Designing a minibinder for DNA damage-inducible protein I

The surface covered by this binder ran across the helices, strands and loops of DNA damage-inducible protein I, mixing nonpolar and aromatic side chains with charged ones. The binder was a helical protein of 92 residues.

Target sequence: MKIELTIDRMKKLPDGALPALESELLKRLSKQFDDCQLTIKRASNDGLTVFGGDKKEVEHILQETWESADEWFY

Starting design: DSDEEIIIELEIALFAQALAKLLVKIPKSKDPKDKAKYIEKAREQFSYILELIKKGFGSKPVAEKILFLIIKLFNSNGISFDDFIRFLKDDS

In silico complex, binder last:
């Protein structure tokens, strides 16, 4: 499974957000999916692309991750 | 697009968590200069969160989901959202 998360480069993010997000998302995705690859990009638009898996399942994991940001983003 | 909504939710969650951490520092600050700095930063971050909500979700039913996310993250850090809103209204 390959997951690409694209964040518009014009959007502001708090300091340290991307490394923390990448680490936590890969951890949660790897618990549920075998051989999961995660790429987080800064580009011209927002996007979520899932190859070789169910996008809805990935979306649920993302939303749970957002709701628990207090557990991983310091 | 639903992809954009997911990313805006992420951005809001990250800023809401960062804001909650600043709010925890305010009562712990002994230096009035540091306390004032944290308050000013908190106002800036909250204003940005409001901009994100307005731009991304102004006409969509996801506004309730976003408010729930902010309230949940504040509560997880021991912060009442209602008390925070009252604090912002009273502080000039």
């Amino acid at each position: 499974m390959k997951i690409e998360l694209t964040i518009d480069r014009m959007k502001k993010l708090p300091d340290g957000a991307l490394p923390a997000l990448e680490s936590e998302l890969l951890k949660r995705l790897s618990k549920q999916f075998d051989d999961c690859q995660l790429t987080i990009k800064r580009a011209s638009n927002d996007g979520l692309t899932v190859f070789g898996g169910d996008k809805k399942e990935v979306e649920h994991i993302l939303q749970e991750t957002w709701e628990s940001a207090d557990e991983w983003f310091y | 697009d639903s992809d954009e909504e997911i990313i805006i939710e992420l951005e809001i969650a990250l800023f809401a968590q960062a804001l909650a951490k600043l709010l925890v520092k305010i009562p712990k600050s002994k230096d009035p200069k540091d306390k004032a700095k944290y308050i000013e930063k908190a106002r800036e971050q909250f204003s940005y969160i409001l901009e994100l909500i307005k731009k991304g979700f102004g006409s969509k039913p996801v506004a309730e989901k976003i408010l729930f996310l902010i309230i949940k993250l504040f509560n997880s850090n021991g912060i009442s959202f209602d008390d925070f809103i009252r604090f912002l209204k009273d502080d000039s």

At the start, the binder's first helix supplied most of the interface, reaching from the target's L48 and K55, past W66, to P14 and F73. Its second helix met target K12, and its third lay against target E67, A69 and D70.

All structures and outcomes here reflect a prediction model's judgment of the interface, and none was measured in a lab. Each variant was built on, and compared with, the best design so far, called the baseline.

1. Q45->Y, in the binder's second helix, ranked higher than the starting design. The glutamine had made no steady contact with the target, whereas the tyrosine rested against target P14. Aromatic rings pair well with proline rings, which probably explains the gain. This variant became the baseline.

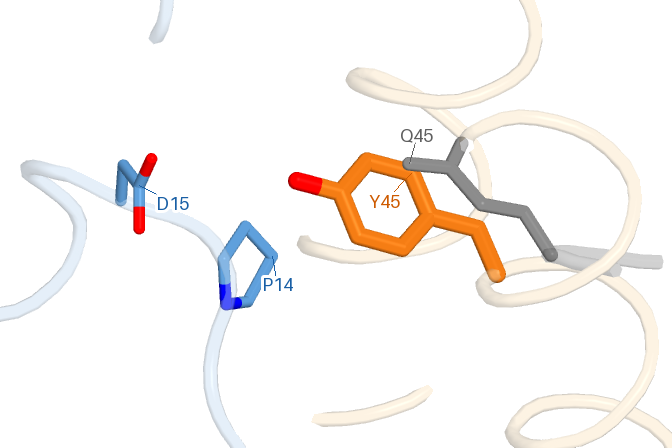
Q45->Y beside target P14 and D15, with the old side chain in gray, the new one in orange and target residues in blue. In every panel, a dashed line is a polar contact in that particular model; some don't hold up in repeat predictions, and the text doesn't count them.

2. L14->E + K55->R ranked far lower. Binder L14, in the first helix, had nestled among target P14, A17, W72 and F73, while binder K55, in the second, had sat near the like-charged target K11. The model could no longer place the binder with confidence. A carboxylate in that nonpolar patch was the likelier cause, though the mutations were not tested separately.

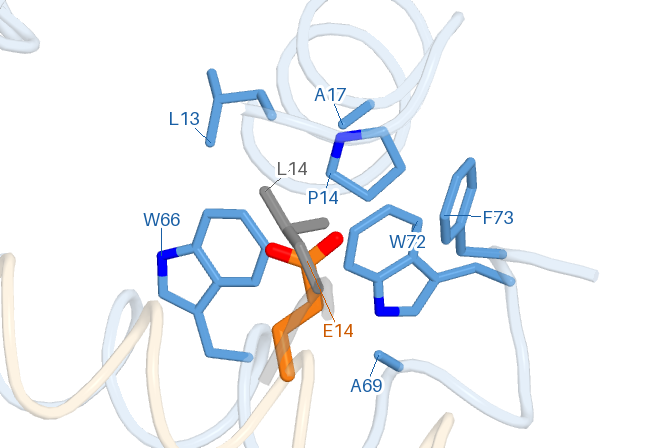
L14->E with target P14, A17, W72 and F73.

3. D3->P was inferior by the score. Near the start of the first helix, the aspartate had lain against target G47 and L48, hydrogen-bonded to the L48 backbone and formed a salt bridge with target K55. Proline, which has no charge or polar side-chain atoms, only grazed this area. A new hydrogen bond from binder D1 to target Q63 apparently did not compensate.

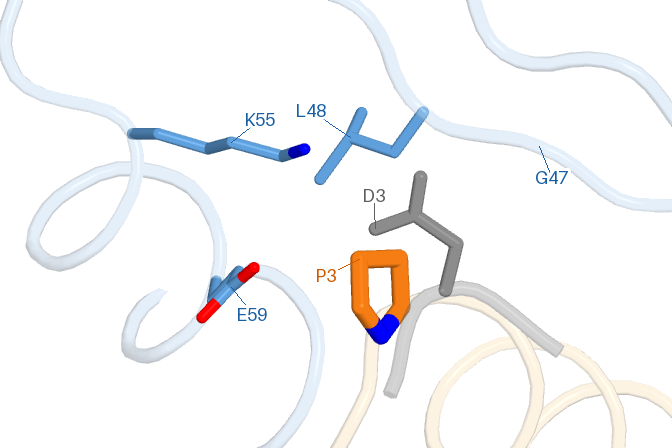
D3->P with target G47, L48, K55 and E59.

4. I8->T + E9->M, both in the first helix, ranked higher and were carried forward. Position 8 stayed at the fringe, near target K11. At position 9, glutamate had hardly reached target W66, but methionine settled against it, and binder L10 also gained contact with target L62. Binder I6 lost a backbone hydrogen bond to W66, and binder L14 lost touch with target A17. A flexible nonpolar chain on tryptophan is a plausible benefit, but neither mutation can be credited alone.

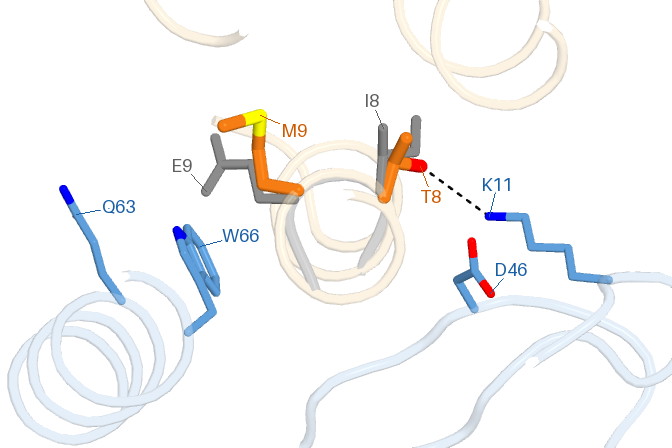
I8->T + E9->M with target K11, D46, Q63 and W66.

5. With D3->N + L14->W, the design ranked far lower. Asparagine kept a hydrogen bond to target K55 but gave up the salt bridge and the bond to the target L48 backbone. Tryptophan retained the leucine's partners and extended to target I7, L13, A17, L18 and L21, while binder Q17 came away from target A69. The larger ring may have crowded the site, the lost charge may have mattered, or both.

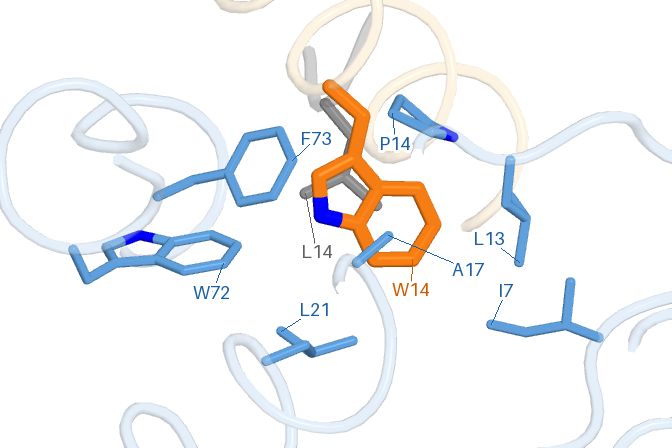
L14->W among target I7, L13, P14, A17, L21, W72 and F73.

6. L52->Q, in the second helix, proved inferior by the score. Neither side chain touched the target consistently, so direct contacts did not explain the result. Elsewhere, binder L10 lost contact with target L62. The leucine may have helped support the binder's own fold.

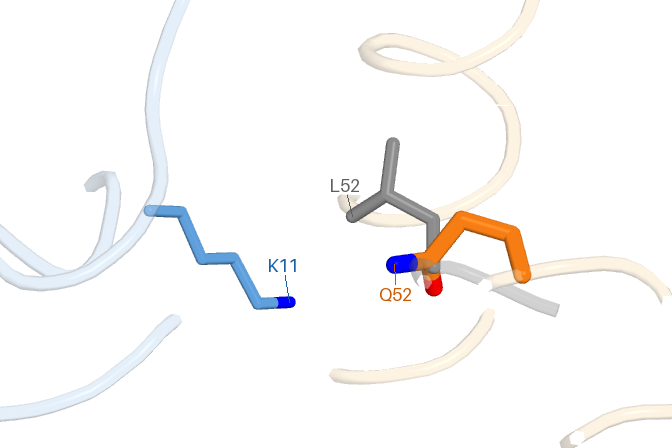
L52->Q near target K11.

7. I6->A left the ranking about level, and the baseline stayed. The isoleucine, in the first helix, had touched target E59 and W66, and alanine kept only W66. A large side chain seemed unnecessary here. The contact between binder L10 and target L62 vanished again, suggesting that its loss alone need not hurt.

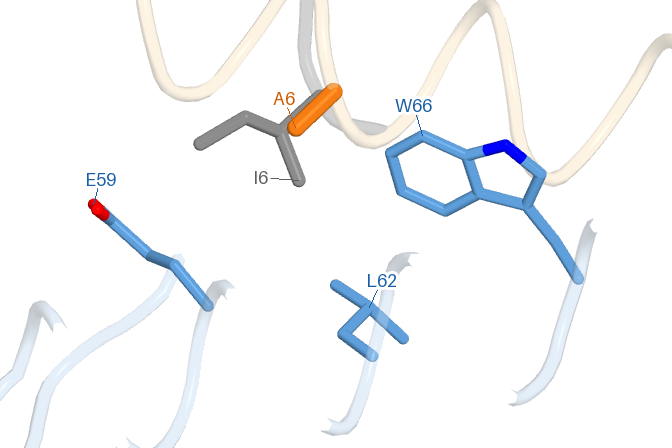
I6->A with target E59, L62 and W66.

8. K72->H, in the third helix, scored much like the baseline and was not kept. Histidine preserved the lysine's hydrogen bond to the backbone of target E67 but dropped its salt bridge with target D70. That charge pair appeared dispensable, as salt bridges open to water often are.

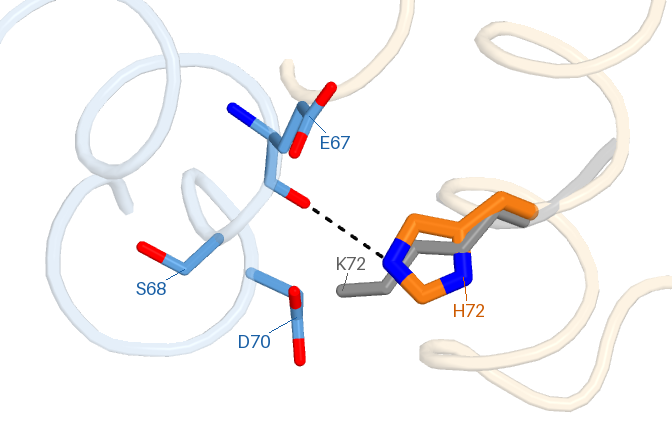
K72->H with target E67, S68 and D70.

9. Trimming the first helix with I7->A produced a lower-ranking variant. The isoleucine had reached target L5, on a strand, as well as target D46, while alanine reached only D46. Binder I6 and L14 picked up contacts, but these seemingly could not replace the nonpolar cover over L5.

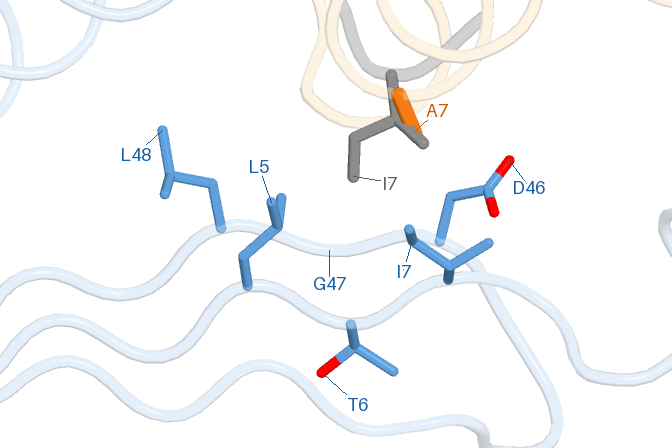
I7->A with target L5, I7, D46 and L48.

10. L73->R was far inferior by the score. This third-helix leucine had leaned on target A69 and D70. Arginine traded that packing for a salt bridge with D70 and a hydrogen bond to the target E67 backbone, while binder L69 lost E67 and binder I6 lost target W66. Despite the acidic neighbors, the spot appeared to favor a nonpolar side chain over a complementary charge.

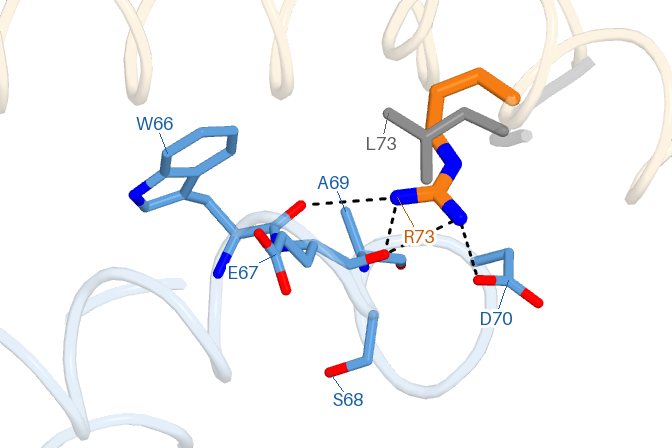
L73->R with target E67, A69 and D70.

11. E4->K made no real difference to the ranking and was set aside. The glutamate, early in the first helix, had sat close to target D46, another acid. Lysine removed that like-charge pairing but scarcely touched D46, so any repulsion had probably been minor.

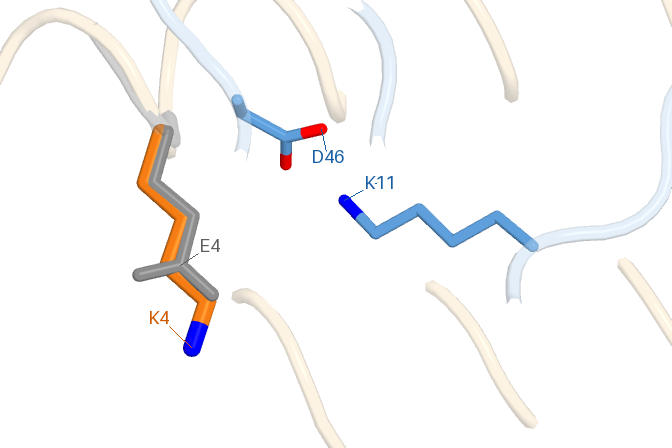
E4->K with target K11 and D46.

12. D3->P, now on a baseline containing T8 and M9, ranked far lower. Proline again forfeited the salt bridge with target K55 and the hydrogen bond to the target L48 backbone. This time binder I6 also lost target W66, and binder L10 lost target L62. The repeat strengthened the inference that the aspartate anchored this end of the helix.

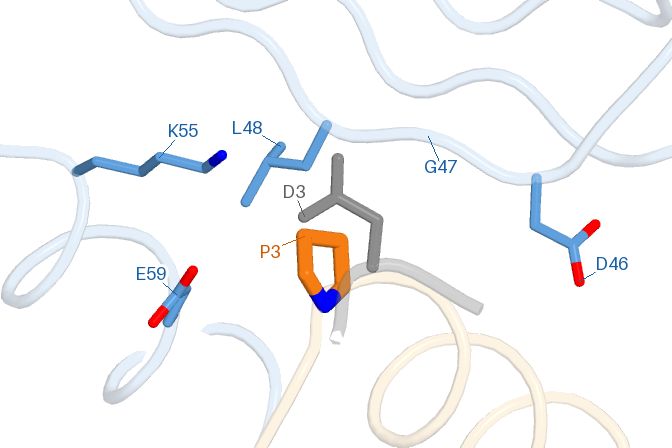
D3->P with target D46, G47, L48, K55 and E59.

13. The pair L10->E + Y48->F was far inferior by the score. In the first helix, L10 had fitted against target L21, L62 and W66. Glutamate lost L62 and brought a charge up against the remaining nonpolar partners. In the second helix, phenylalanine lay on target K12 just as tyrosine had. The cost of shielding a carboxylate from water was the more convincing explanation, although it was not isolated.

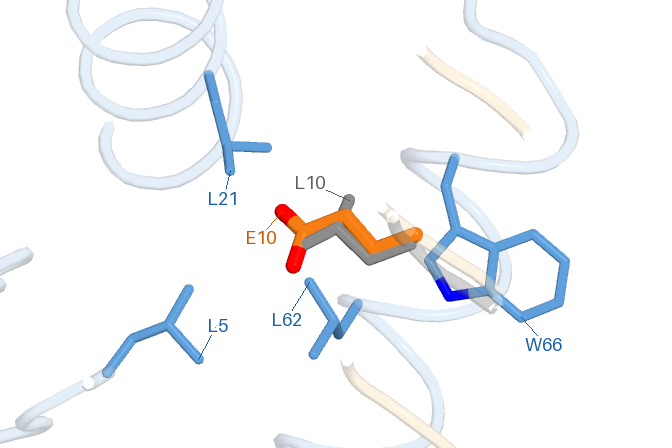
L10->E with target L5, L21, L62 and W66.

14. I6->V + L73->N ranked below the baseline. Valine kept target W66 and exchanged target E59 for L62. Asparagine hydrogen-bonded to the backbone of target D70 but lacked the leucine's packing against A69 and D70, and binder L69 again lost target E67. Since position 6 had tolerated alanine and position 73 had fared badly with arginine, suspicion fell mainly on the polar replacement for L73.

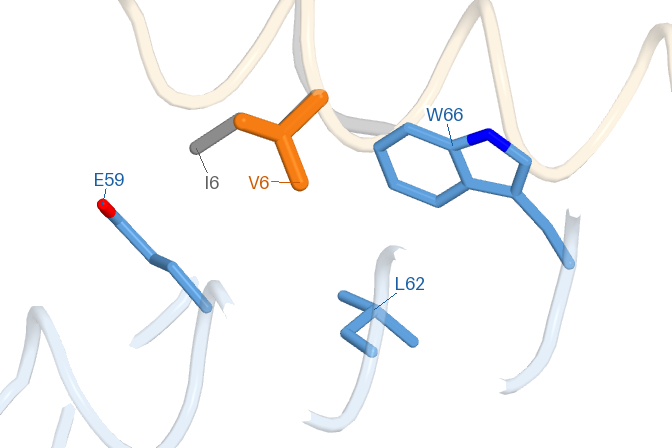
I6->V with target E59, L62 and W66.

15. I6->M + L69->F also ranked lower. Methionine added target L48 and L62 to the isoleucine's partners, and phenylalanine, in the third helix, kept the leucine's contacts with target W66 and E67. Nearby, however, binder K72 lost its hydrogen bond to the E67 backbone and binder L73 lost target A69. Extra bulk at either site may have shifted the third helix.

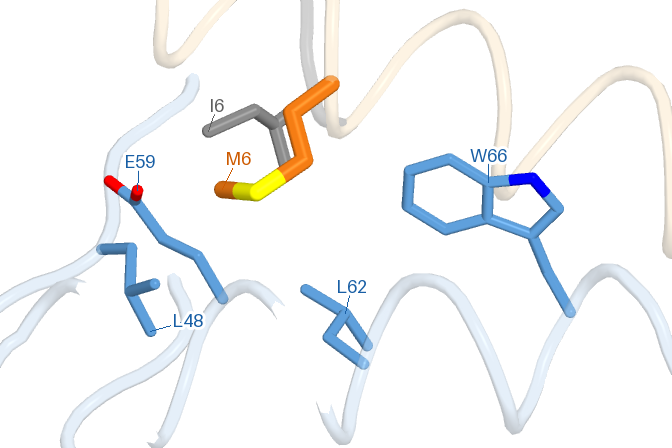
I6->M with target L48, E59, L62 and W66.

16. E11->V + K21->R, both in the first helix, were superior by the score and joined the baseline. The glutamate had formed a salt bridge with target K11 but also sat near the acidic target D46. Valine gave up both and packed against target L13. Arginine stayed on target Y74, without the lysine's hydrogen bond to its backbone. Binder I7 gained contact with target I7, and binder K41 paired with target D15. Better nonpolar packing may have outweighed the lost polar bonds, but each mutation's share remained unknown.

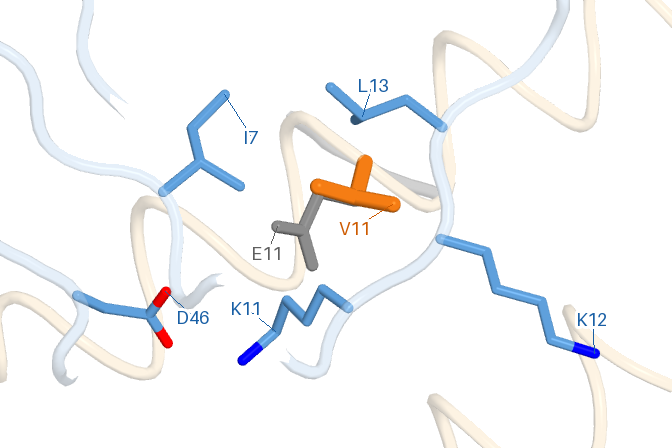
E11->V with target I7, K11, L13 and D46.

17. S76->K, in the third helix, ranked about even with the baseline and was not adopted. Lysine touched target D70 as serine had, and added a salt bridge to it. As at binder position 72, pairing a charge with this aspartate seemed to count for little.

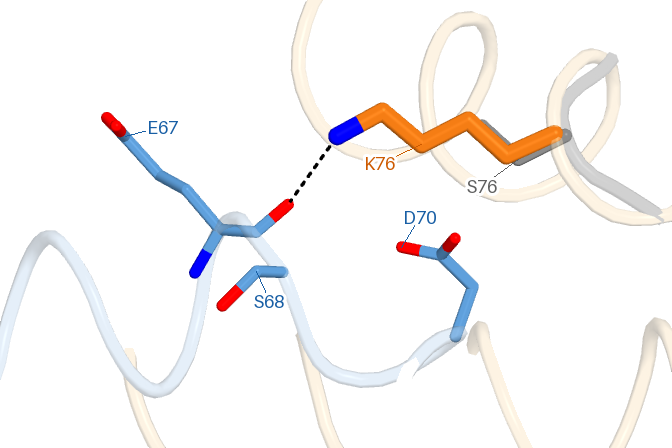
S76->K with target E67, S68 and D70.

18. F15->N + Y48->N left the score essentially unchanged, so the baseline stood. In the first helix, F15 had covered target K12, L13 and P14. Asparagine kept P14, lost L13 and hydrogen-bonded to the K12 backbone. N48, in the second helix, still touched K12, and binder E51 gained a salt bridge to that lysine. New polar bonds may have offset the loss of the aromatic rings along this loop.

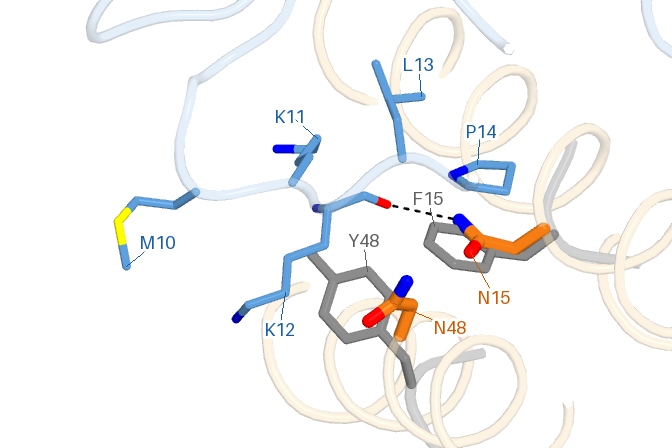
F15->N + Y48->N with target K11, K12, L13 and P14.

The best design overall was variant 16, carrying I8->T + E9->M + E11->V + K21->R + Q45->Y. It ranked far higher than the starting design, and its interface was predicted with confidence.

Final design: DSDEEIITMLVIALFAQALARLLVKIPKSKDPKDKAKYIEKAREYFSYILELIKKGFGSKPVAEKILFLIIKLFNSNGISFDDFIRFLKDDS

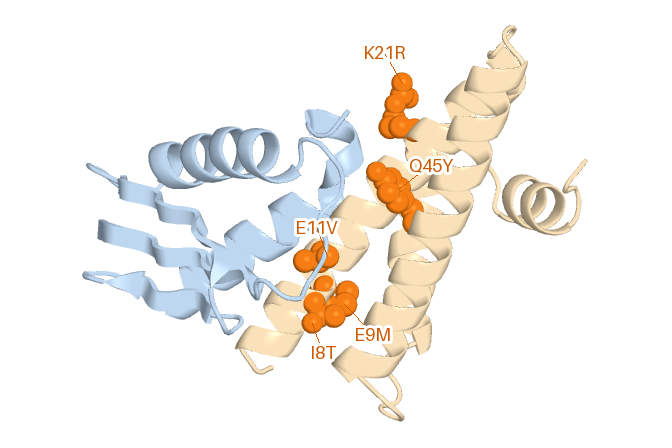
The final complex, with the target in pale blue, the binder in pale orange and side chains that differ from the start as orange spheres.

For this target, the predictions favored a largely nonpolar face on the binder's first helix: I7 against target L5 and I7, L10 against target L21, L62 and W66, and L14 against target P14, W72 and F73. They also favored an aspartate at binder position 3 to engage target K55 and the L48 backbone, a leucine at 73 over target A69 and D70, and a tyrosine at 45 on target P14. Binder L52, which touched target K11 in the final model, was better kept. M9 on target W66 and V11 on target L13 fitted the nonpolar theme, though each arrived with a second mutation.

The predictions argued against proline at binder position 3, alanine at 7, and charged or polar residues at 73. With less certainty, because the mutations came in pairs, they disfavored acids at 10 and 14 and extra bulk at 14 and at 6 or 69. Charge changes at 4, 72 and 76 mattered little. Extra contacts alone were no guide: the modelled interface generally did best with well-fitted nonpolar side chains and its aspartate anchor intact.